Designing a minibinder against a Desulfobacterales helix-turn-helix protein

The target is an HTH cro/C1-type domain-containing protein from Desulfobacterales, and the sequence shown may be just one domain of it. Its site is made of helices and neighbouring loops, with a mix of hydrophobic, polar and charged side chains.

Target sequence: MDNEQFILLRKALKKTQTALADLLGVSVKAVHSYEQGWRKIPAHVERQMYFLISRKEKKGRKKACWAVSNCPPKVKRSCPAWEFQSGDMCWMIHGTQCQGHSSHDSKDVMGRCRECGVIKSLSPAFDDKGAGEGEPSK

Starting minibinder, 72 residues: SEEEILKRLDYLFTRFLLYMNRFFDTGDKKYLRKAERKQREFLREAEKSDSEEVKSMKRQFEAMVRFAEKNQ

The predicted pose of the binder on its target:
């Protein structure tokens, strides 16, 4: 998660920097540093942000990972995401085998998941790609 | 090692949130009990270190516990 996406999610949560800091259990200075790009956002903070927005989002919007990735039935049925019936939270589930990549290695999971339709389905804020209100013509 | 403690804390933290989310979505109290077990495991694991990294993660965990309790 980059600093612009962090700001976007905080605004989607309708929280001030102080209110978000309290919610995350971090300092206001840490939130400010994340938003300025001065400090790298830890993976567990990134996951907390996704969790918070997933609880705020309307139920009908979230997509299951097996639908987004069109998993073969045998792969789907053997995946912990299916076992937990939590395909909309697959980025928090250890042992998933999405495209041959195990979520057991937590450092690499967020890199793949950030661009996935599951994460992008968590909030309308991601529909605009967080890069601005449209791309100017070349 | 400190790295192993932090890795286990991260695992327990994410499992707590997963089970709380299942409880919120289903109302099935088995998920609340599973979340409470992960909370106890997290707190026990956190006692193995008094580093600032562990203390910080514990504060973040406790903030999410308060969020979850507010949303019950």

The binder's first helix lies along the target's Arg47, Phe51, Arg55, Phe84 and Met92, while its third faces the target's Leu23, His44, Gln48 and Leu52. All structures here are models, and every binding outcome is predicted from them rather than measured. Each variant carries swaps in the binder and is compared with the template, the best design so far.

What does Asn21Asp/Met64Thr do to the starting design? Predicted binding is far weaker. In the template, Asn21 hydrogen-bonds to the target's Arg55, and Met64 rests against the target's Leu23, Gln48 and Leu52. Threonine may be too short for that hydrophobic patch, but the variant cannot be placed reliably on the target, and neither swap can be singled out.

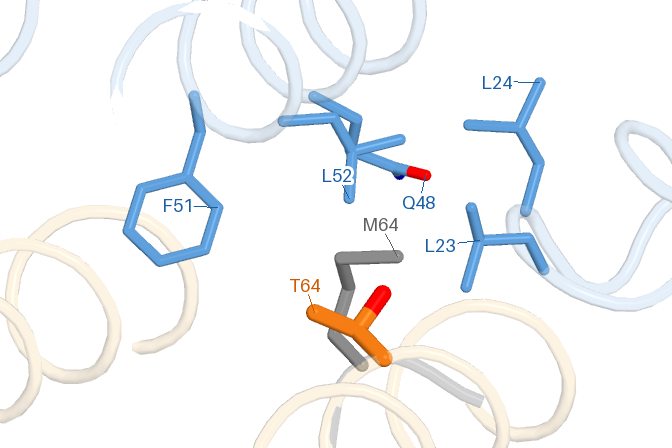
Met64Thr overlaid on the template's pose near target Leu23, Gln48, Phe51 and Leu52, with the old side chain gray, the new one orange and target residues blue. These views use one predicted model apiece and draw its polar contacts as dashes; the text counts only contacts that most of the models share.

How does Asp25Gln/Ala46Phe fare? Predicted affinity decreases sharply. Asp25 forms a salt bridge with the target's Arg55, whereas neutral glutamine only grazes the target's Gln85. Position 46, on the binder's second helix, has no lasting target contact in either form. The lost charge pair is the likelier cause, though an effect of Phe46 on the binder's fold remains possible.

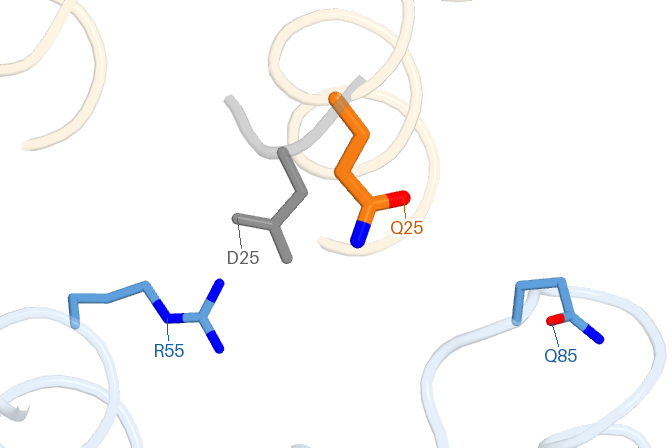
Asp25Gln with target Arg55 and Gln85.

What follows from Tyr19His/Phe67Val? The variant is less likely to bind, by the model. Tyr19 leans on the target's Phe84, and histidine gives up that contact. Phe67 spans the target's Leu23, Phe51, Leu52 and Arg55, of which the small valine reaches only Leu52. Both swaps remove aromatic packing, so either could contribute.

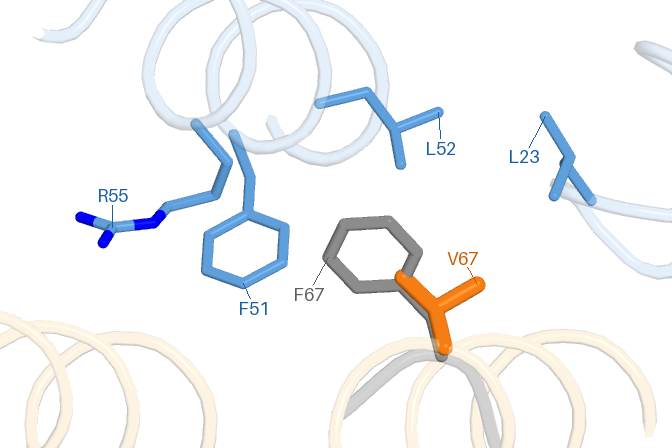
Phe67Val with target Leu23, Phe51, Leu52 and Arg55.

And Phe24Leu/Phe67Tyr? This pair is predicted to be advantageous, and it becomes the template. The binder's Leu24 lies against the target's Arg55, as phenylalanine did. Tyr67 keeps a ring on the target's Phe51, Leu52 and Arg55, though it loses Leu23. Its hydroxyl may suit the polar edge of this patch, but no new hydrogen bond appears, and the contacts leave the gain unexplained.

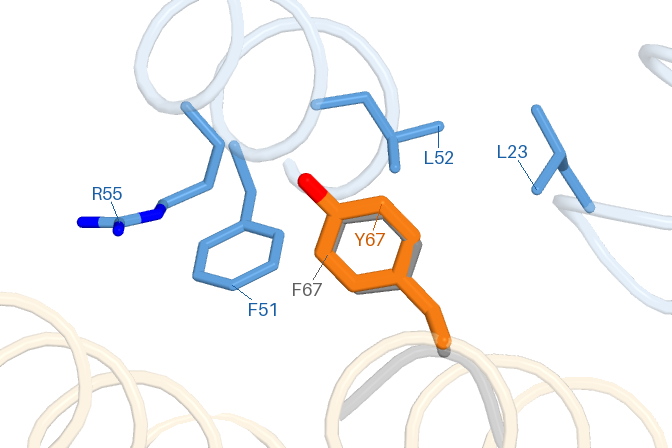
Phe67Tyr with target Leu23, Phe51, Leu52 and Arg55.

How does the new template respond to Phe13Tyr/Asn21Gln? Predicted binding becomes much weaker. Tyr13 retains the packing on the target's Gln48 and adds a hydrogen bond to it. Gln21, however, keeps only the target's Met89, losing the contact with Phe51 and the hydrogen bond to Arg55. The extra methylene may misplace the amide, although the two swaps are not separated.

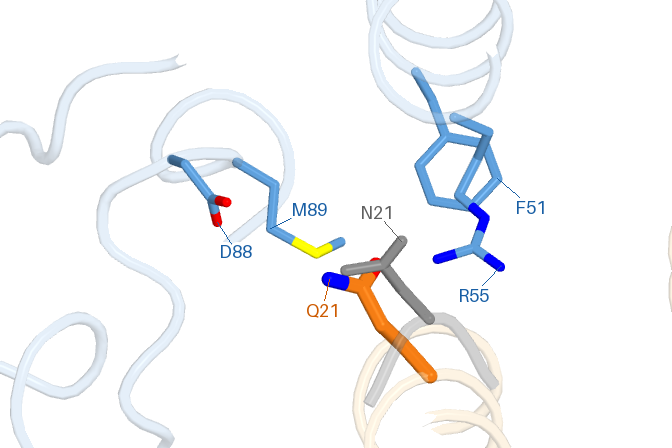
Asn21Gln with target Phe51, Arg55, Asp88 and Met89.

What is the effect of Asp25Leu/Gln60Arg? The model finds it severely damaging. Arg60 reaches more of the target than glutamine does, adding Gly25 and Gln48 to Val26 and His44. Meanwhile Leu25 cannot form a salt bridge and hardly meets the target's Arg55, and the binder's Phe13 and Met64 both leave the target's Gln48. The lost charge and this rearrangement could each outweigh the added contacts.

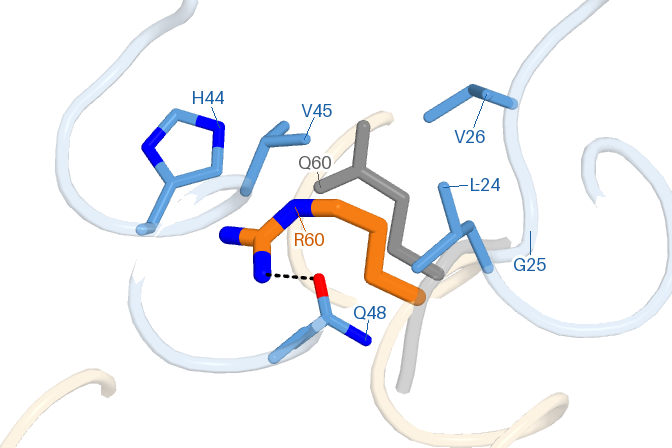
Gln60Arg with target Gly25, Val26, His44 and Gln48.

What does Leu24Val do alone? Predicted affinity decreases. The binder's leucine packs along the target's Arg55, while valine only brushes it. Arginine has a hydrocarbon stem beneath its charged tip, and valine is probably too short to cover it. New hydrogen bonds from the binder's Arg22 to the target's backbone do not make up the difference.

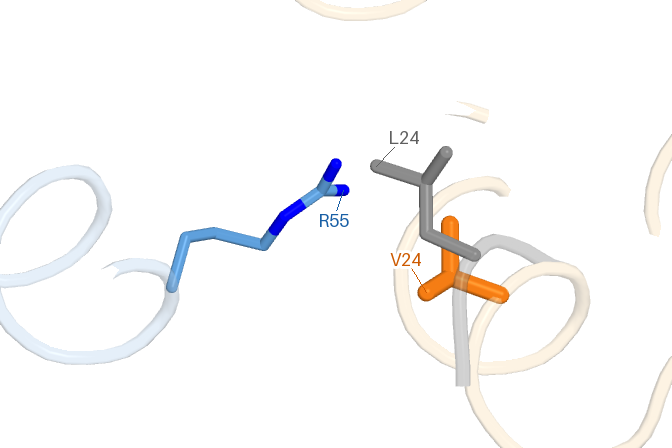
Leu24Val with target Arg55.

What happens with Ala63Pro? Binding is predicted to be weaker. Ala63 sits lightly against the target's Asp22 to Gly25, and proline makes firmer contact with the target's Leu23. The contacts therefore do not account for the decline. Proline lacks the backbone NH that a helix uses for hydrogen bonding, so it may strain the binder's third helix.

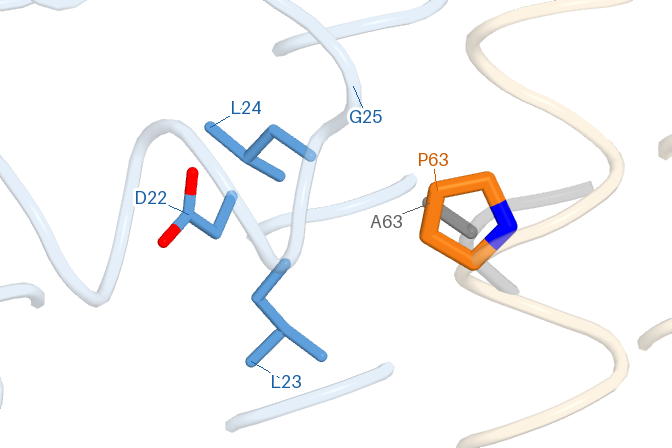
Ala63Pro with target Asp22, Leu23, Leu24 and Gly25.

Where does Asn21Ala/Met64Val lead? By the model, this variant is less likely to bind. Ala21 still touches the target's Met89, but loses Phe51 and the hydrogen bond to Arg55. Met64 fills the space among the target's Gln48, Phe51 and Leu52, while valine merely skims Gln48. Each smaller side chain gives something up, and their shares of the loss are unknown.

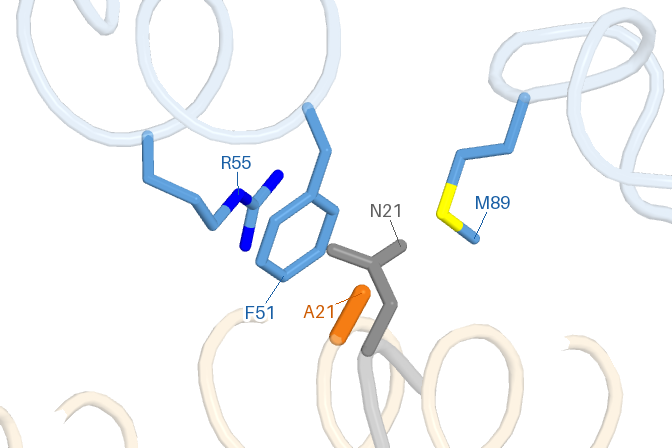
Asn21Ala with target Phe51, Arg55 and Met89.

How does Phe13Tyr/Asn21Trp compare with the template? Predicted affinity falls steeply. Tyr13 again hydrogen-bonds to the target's Gln48. Trp21 lies on the target's Phe51 and Arg55, but loses Met89 and the hydrogen bond to Arg55. Packing seems a poor substitute for that polar link, though Tyr13, present in this variant and the Gln21 one, could also be costly.

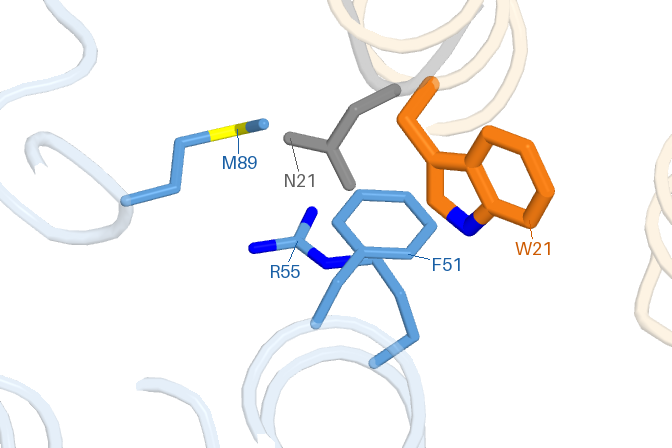
Asn21Trp with target Phe51, Arg55 and Met89.

What comes of Leu18Phe/Asn21Phe? The pair is predicted to be highly damaging. Phe18 keeps leucine's contacts with the target's Phe84 and Ile93 and adds Ser86 and Met89. Phe21 spreads over the target's Phe51, Ser54, Arg55 and Met89, but has no oxygen to accept a hydrogen bond from Arg55. Touching more of the target does not ensure a better prediction.

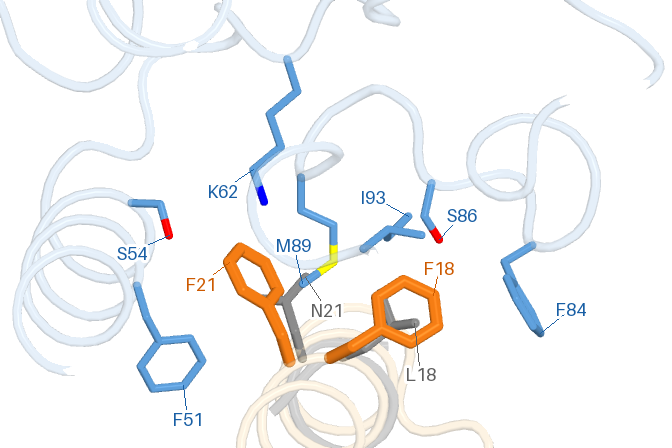
Leu18Phe/Asn21Phe with target Phe51, Ser54, Phe84, Ser86, Met89 and Ile93.

And Leu18Phe/Arg44Glu? This combination is predicted to be tolerated, with little change, and the template stays. Phe18 again broadens its footprint, now including the target's Met92, while the binder's Arg15 and Tyr19 come away from the target's Phe84. The binder's position 44 makes no stable contact with either charge. Since Phe18 is acceptable here, Phe21 is the likelier source of the previous variant's loss.

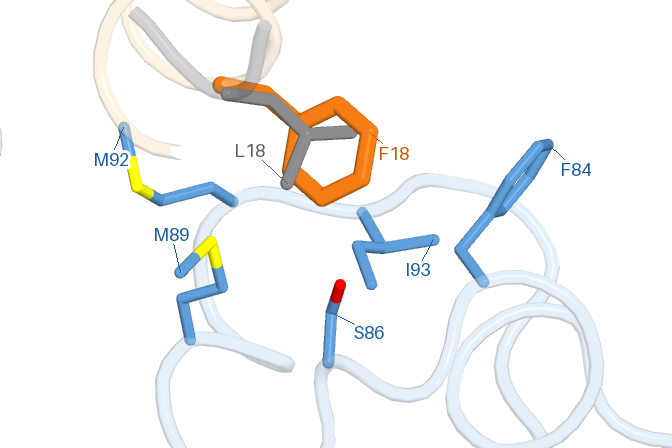
Leu18Phe with target Phe84, Ser86, Met89, Met92 and Ile93.

What does the model make of Leu17Tyr/Asp25Thr? It rates the variant far less likely to bind. Leu17 normally nestles against the target's Phe51 and Met92, where a larger, more polar tyrosine may not fit. Threonine removes the charge that pairs with the target's Arg55. No trustworthy binding arrangement emerges, so both explanations are tentative.

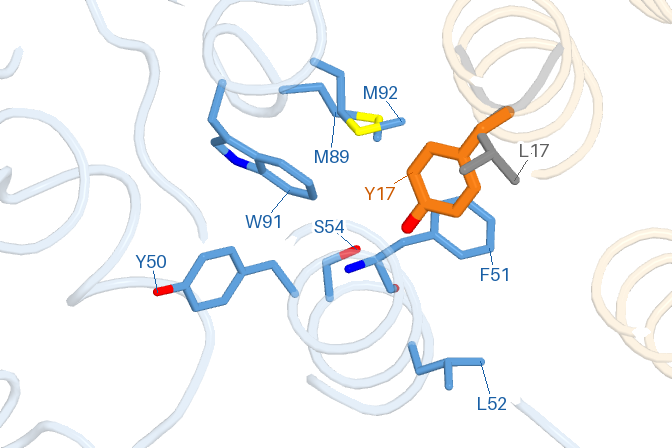
Leu17Tyr overlaid on the template's pose near target Tyr50, Phe51, Met89, Trp91 and Met92.

How does Asp25Trp/Arg59Glu turn out? Predicted binding is much weaker, and the position of the binder is again uncertain. In the template, Arg59 scarcely reaches the target's Gly25, whereas Asp25 holds the salt bridge to the target's Arg55. Glutamine, leucine, threonine and tryptophan at position 25 all accompany large losses. Each comes with a second swap, but together they suggest that the negative charge matters.

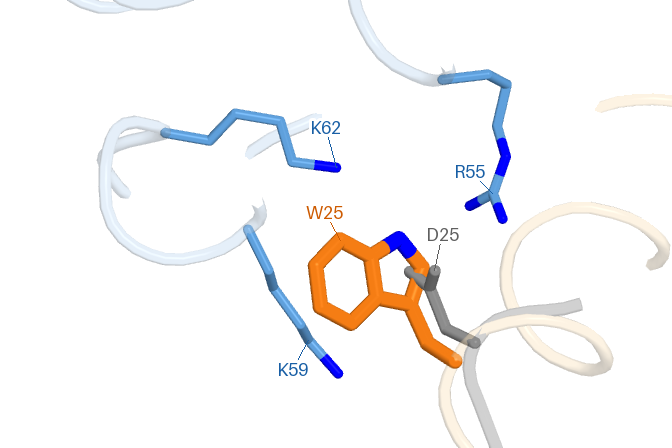
Asp25Trp overlaid on the template's pose near target Arg55, Lys59 and Lys62.

What about Leu24Phe alone? Predicted affinity is essentially unchanged, and the template keeps leucine. Both side chains pack on the target's Arg55, which fits the idea that this position needs more reach than valine offers. Because this swap undoes half of Phe24Leu/Phe67Tyr at no evident cost, it points to Tyr67 as the source of that earlier gain.

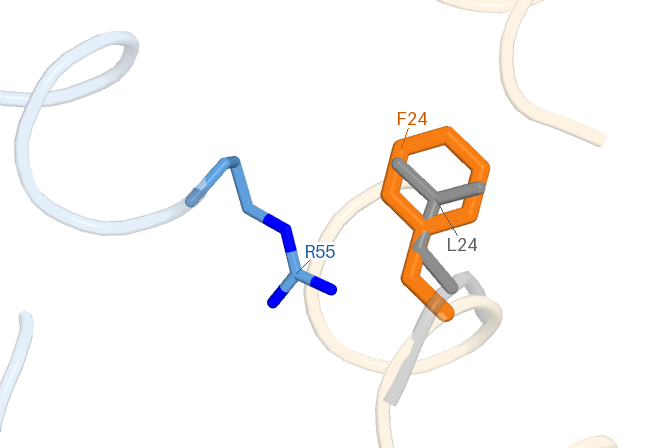
Leu24Phe with target Arg55.

What results from Thr14Asn/Asn21Asp? Predicted affinity increases, and both swaps enter the template. Asn14 keeps threonine's contact with the target's Met92 and adds a hydrogen bond to His94. Asp21 stays on the target's Met89 and, though it leaves Phe51, replaces the hydrogen bond to Arg55 with salt bridges to both Arg55 and Arg61.

Aspartate has nearly the shape of asparagine, and its charge plausibly suits these arginines despite the target's nearby Asp88. Either swap may contribute to the gain. The result also casts suspicion on Met64Thr in the first variant, although the template there was different.

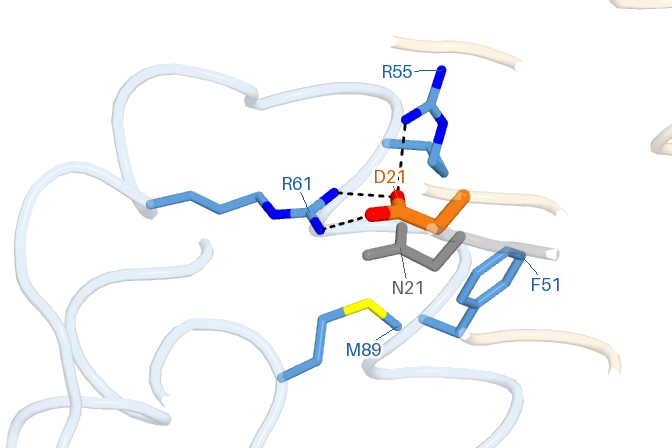
Asn21Asp with target Phe51, Arg55, Arg61 and Met89.

What does Met57Arg do to this template? Predicted binding is stronger, and the swap is kept. Met57 now only grazes the target's His44, while arginine both packs against it and hydrogen-bonds to it. A long side chain with a polar tip appears to suit this histidine. The gain comes even though the binder's Asp10 loses its salt bridge to the target's Arg47 and its hydrogen bond to His94.

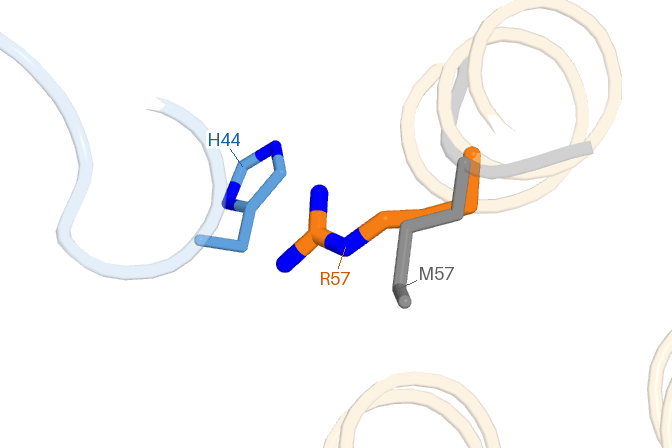
Met57Arg with target His44.

This last variant is the best overall, carrying Thr14Asn/Asn21Asp/Phe24Leu/Met57Arg/Phe67Tyr. Its predicted binding is far stronger than the starting design's, and its interface is modeled with confidence.

Final sequence: SEEEILKRLDYLFNRFLLYMDRFLDTGDKKYLRKAERKQREFLREAEKSDSEEVKSRKRQFEAMVRYAEKNQ

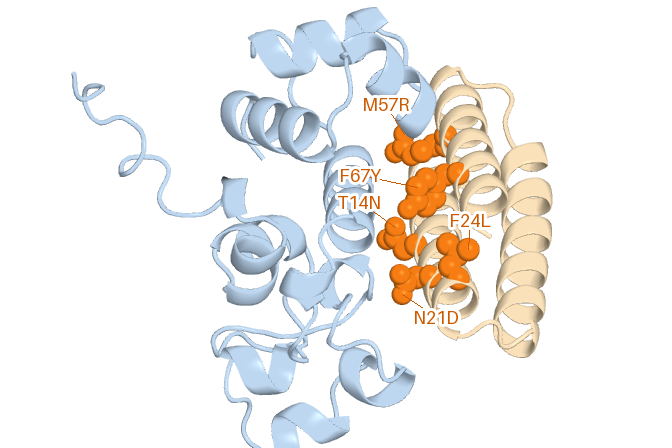
The final complex, with the target pale blue, the binder pale orange and side chains that differ from the start shown as orange spheres.

What, then, does this target want from a binder? The predictions favor surrounding the target's Arg55 with both charge and packing. Binder positions 21 and 25 do best with aspartate, the former also reaching the target's Arg61, and position 24 with leucine or phenylalanine. Beside that, the favored designs cover the target's Leu23, Phe51, Leu52 and Met92 with Leu17, Met64 and an aromatic ring at 67, preferably tyrosine. At the edges, they place the binder's polar Arg57 and Gln60 at the target's His44. Asn14 is retained against the target's Met92, though its hydrogen bond to His94 does not persist, and position 18 appears to accept leucine or phenylalanine.

The predictions argue against removing the charge at binder position 25, putting alanine, glutamine or a bulky ring at 21, shortening the side chains at 24, 64 or 67, and introducing proline at 63. Much of that evidence comes from paired swaps, so it is firmest for Val24 and Pro63, each tried alone. Added contacts are not enough in these models, especially when they come at the expense of a polar partner for the target's Arg55.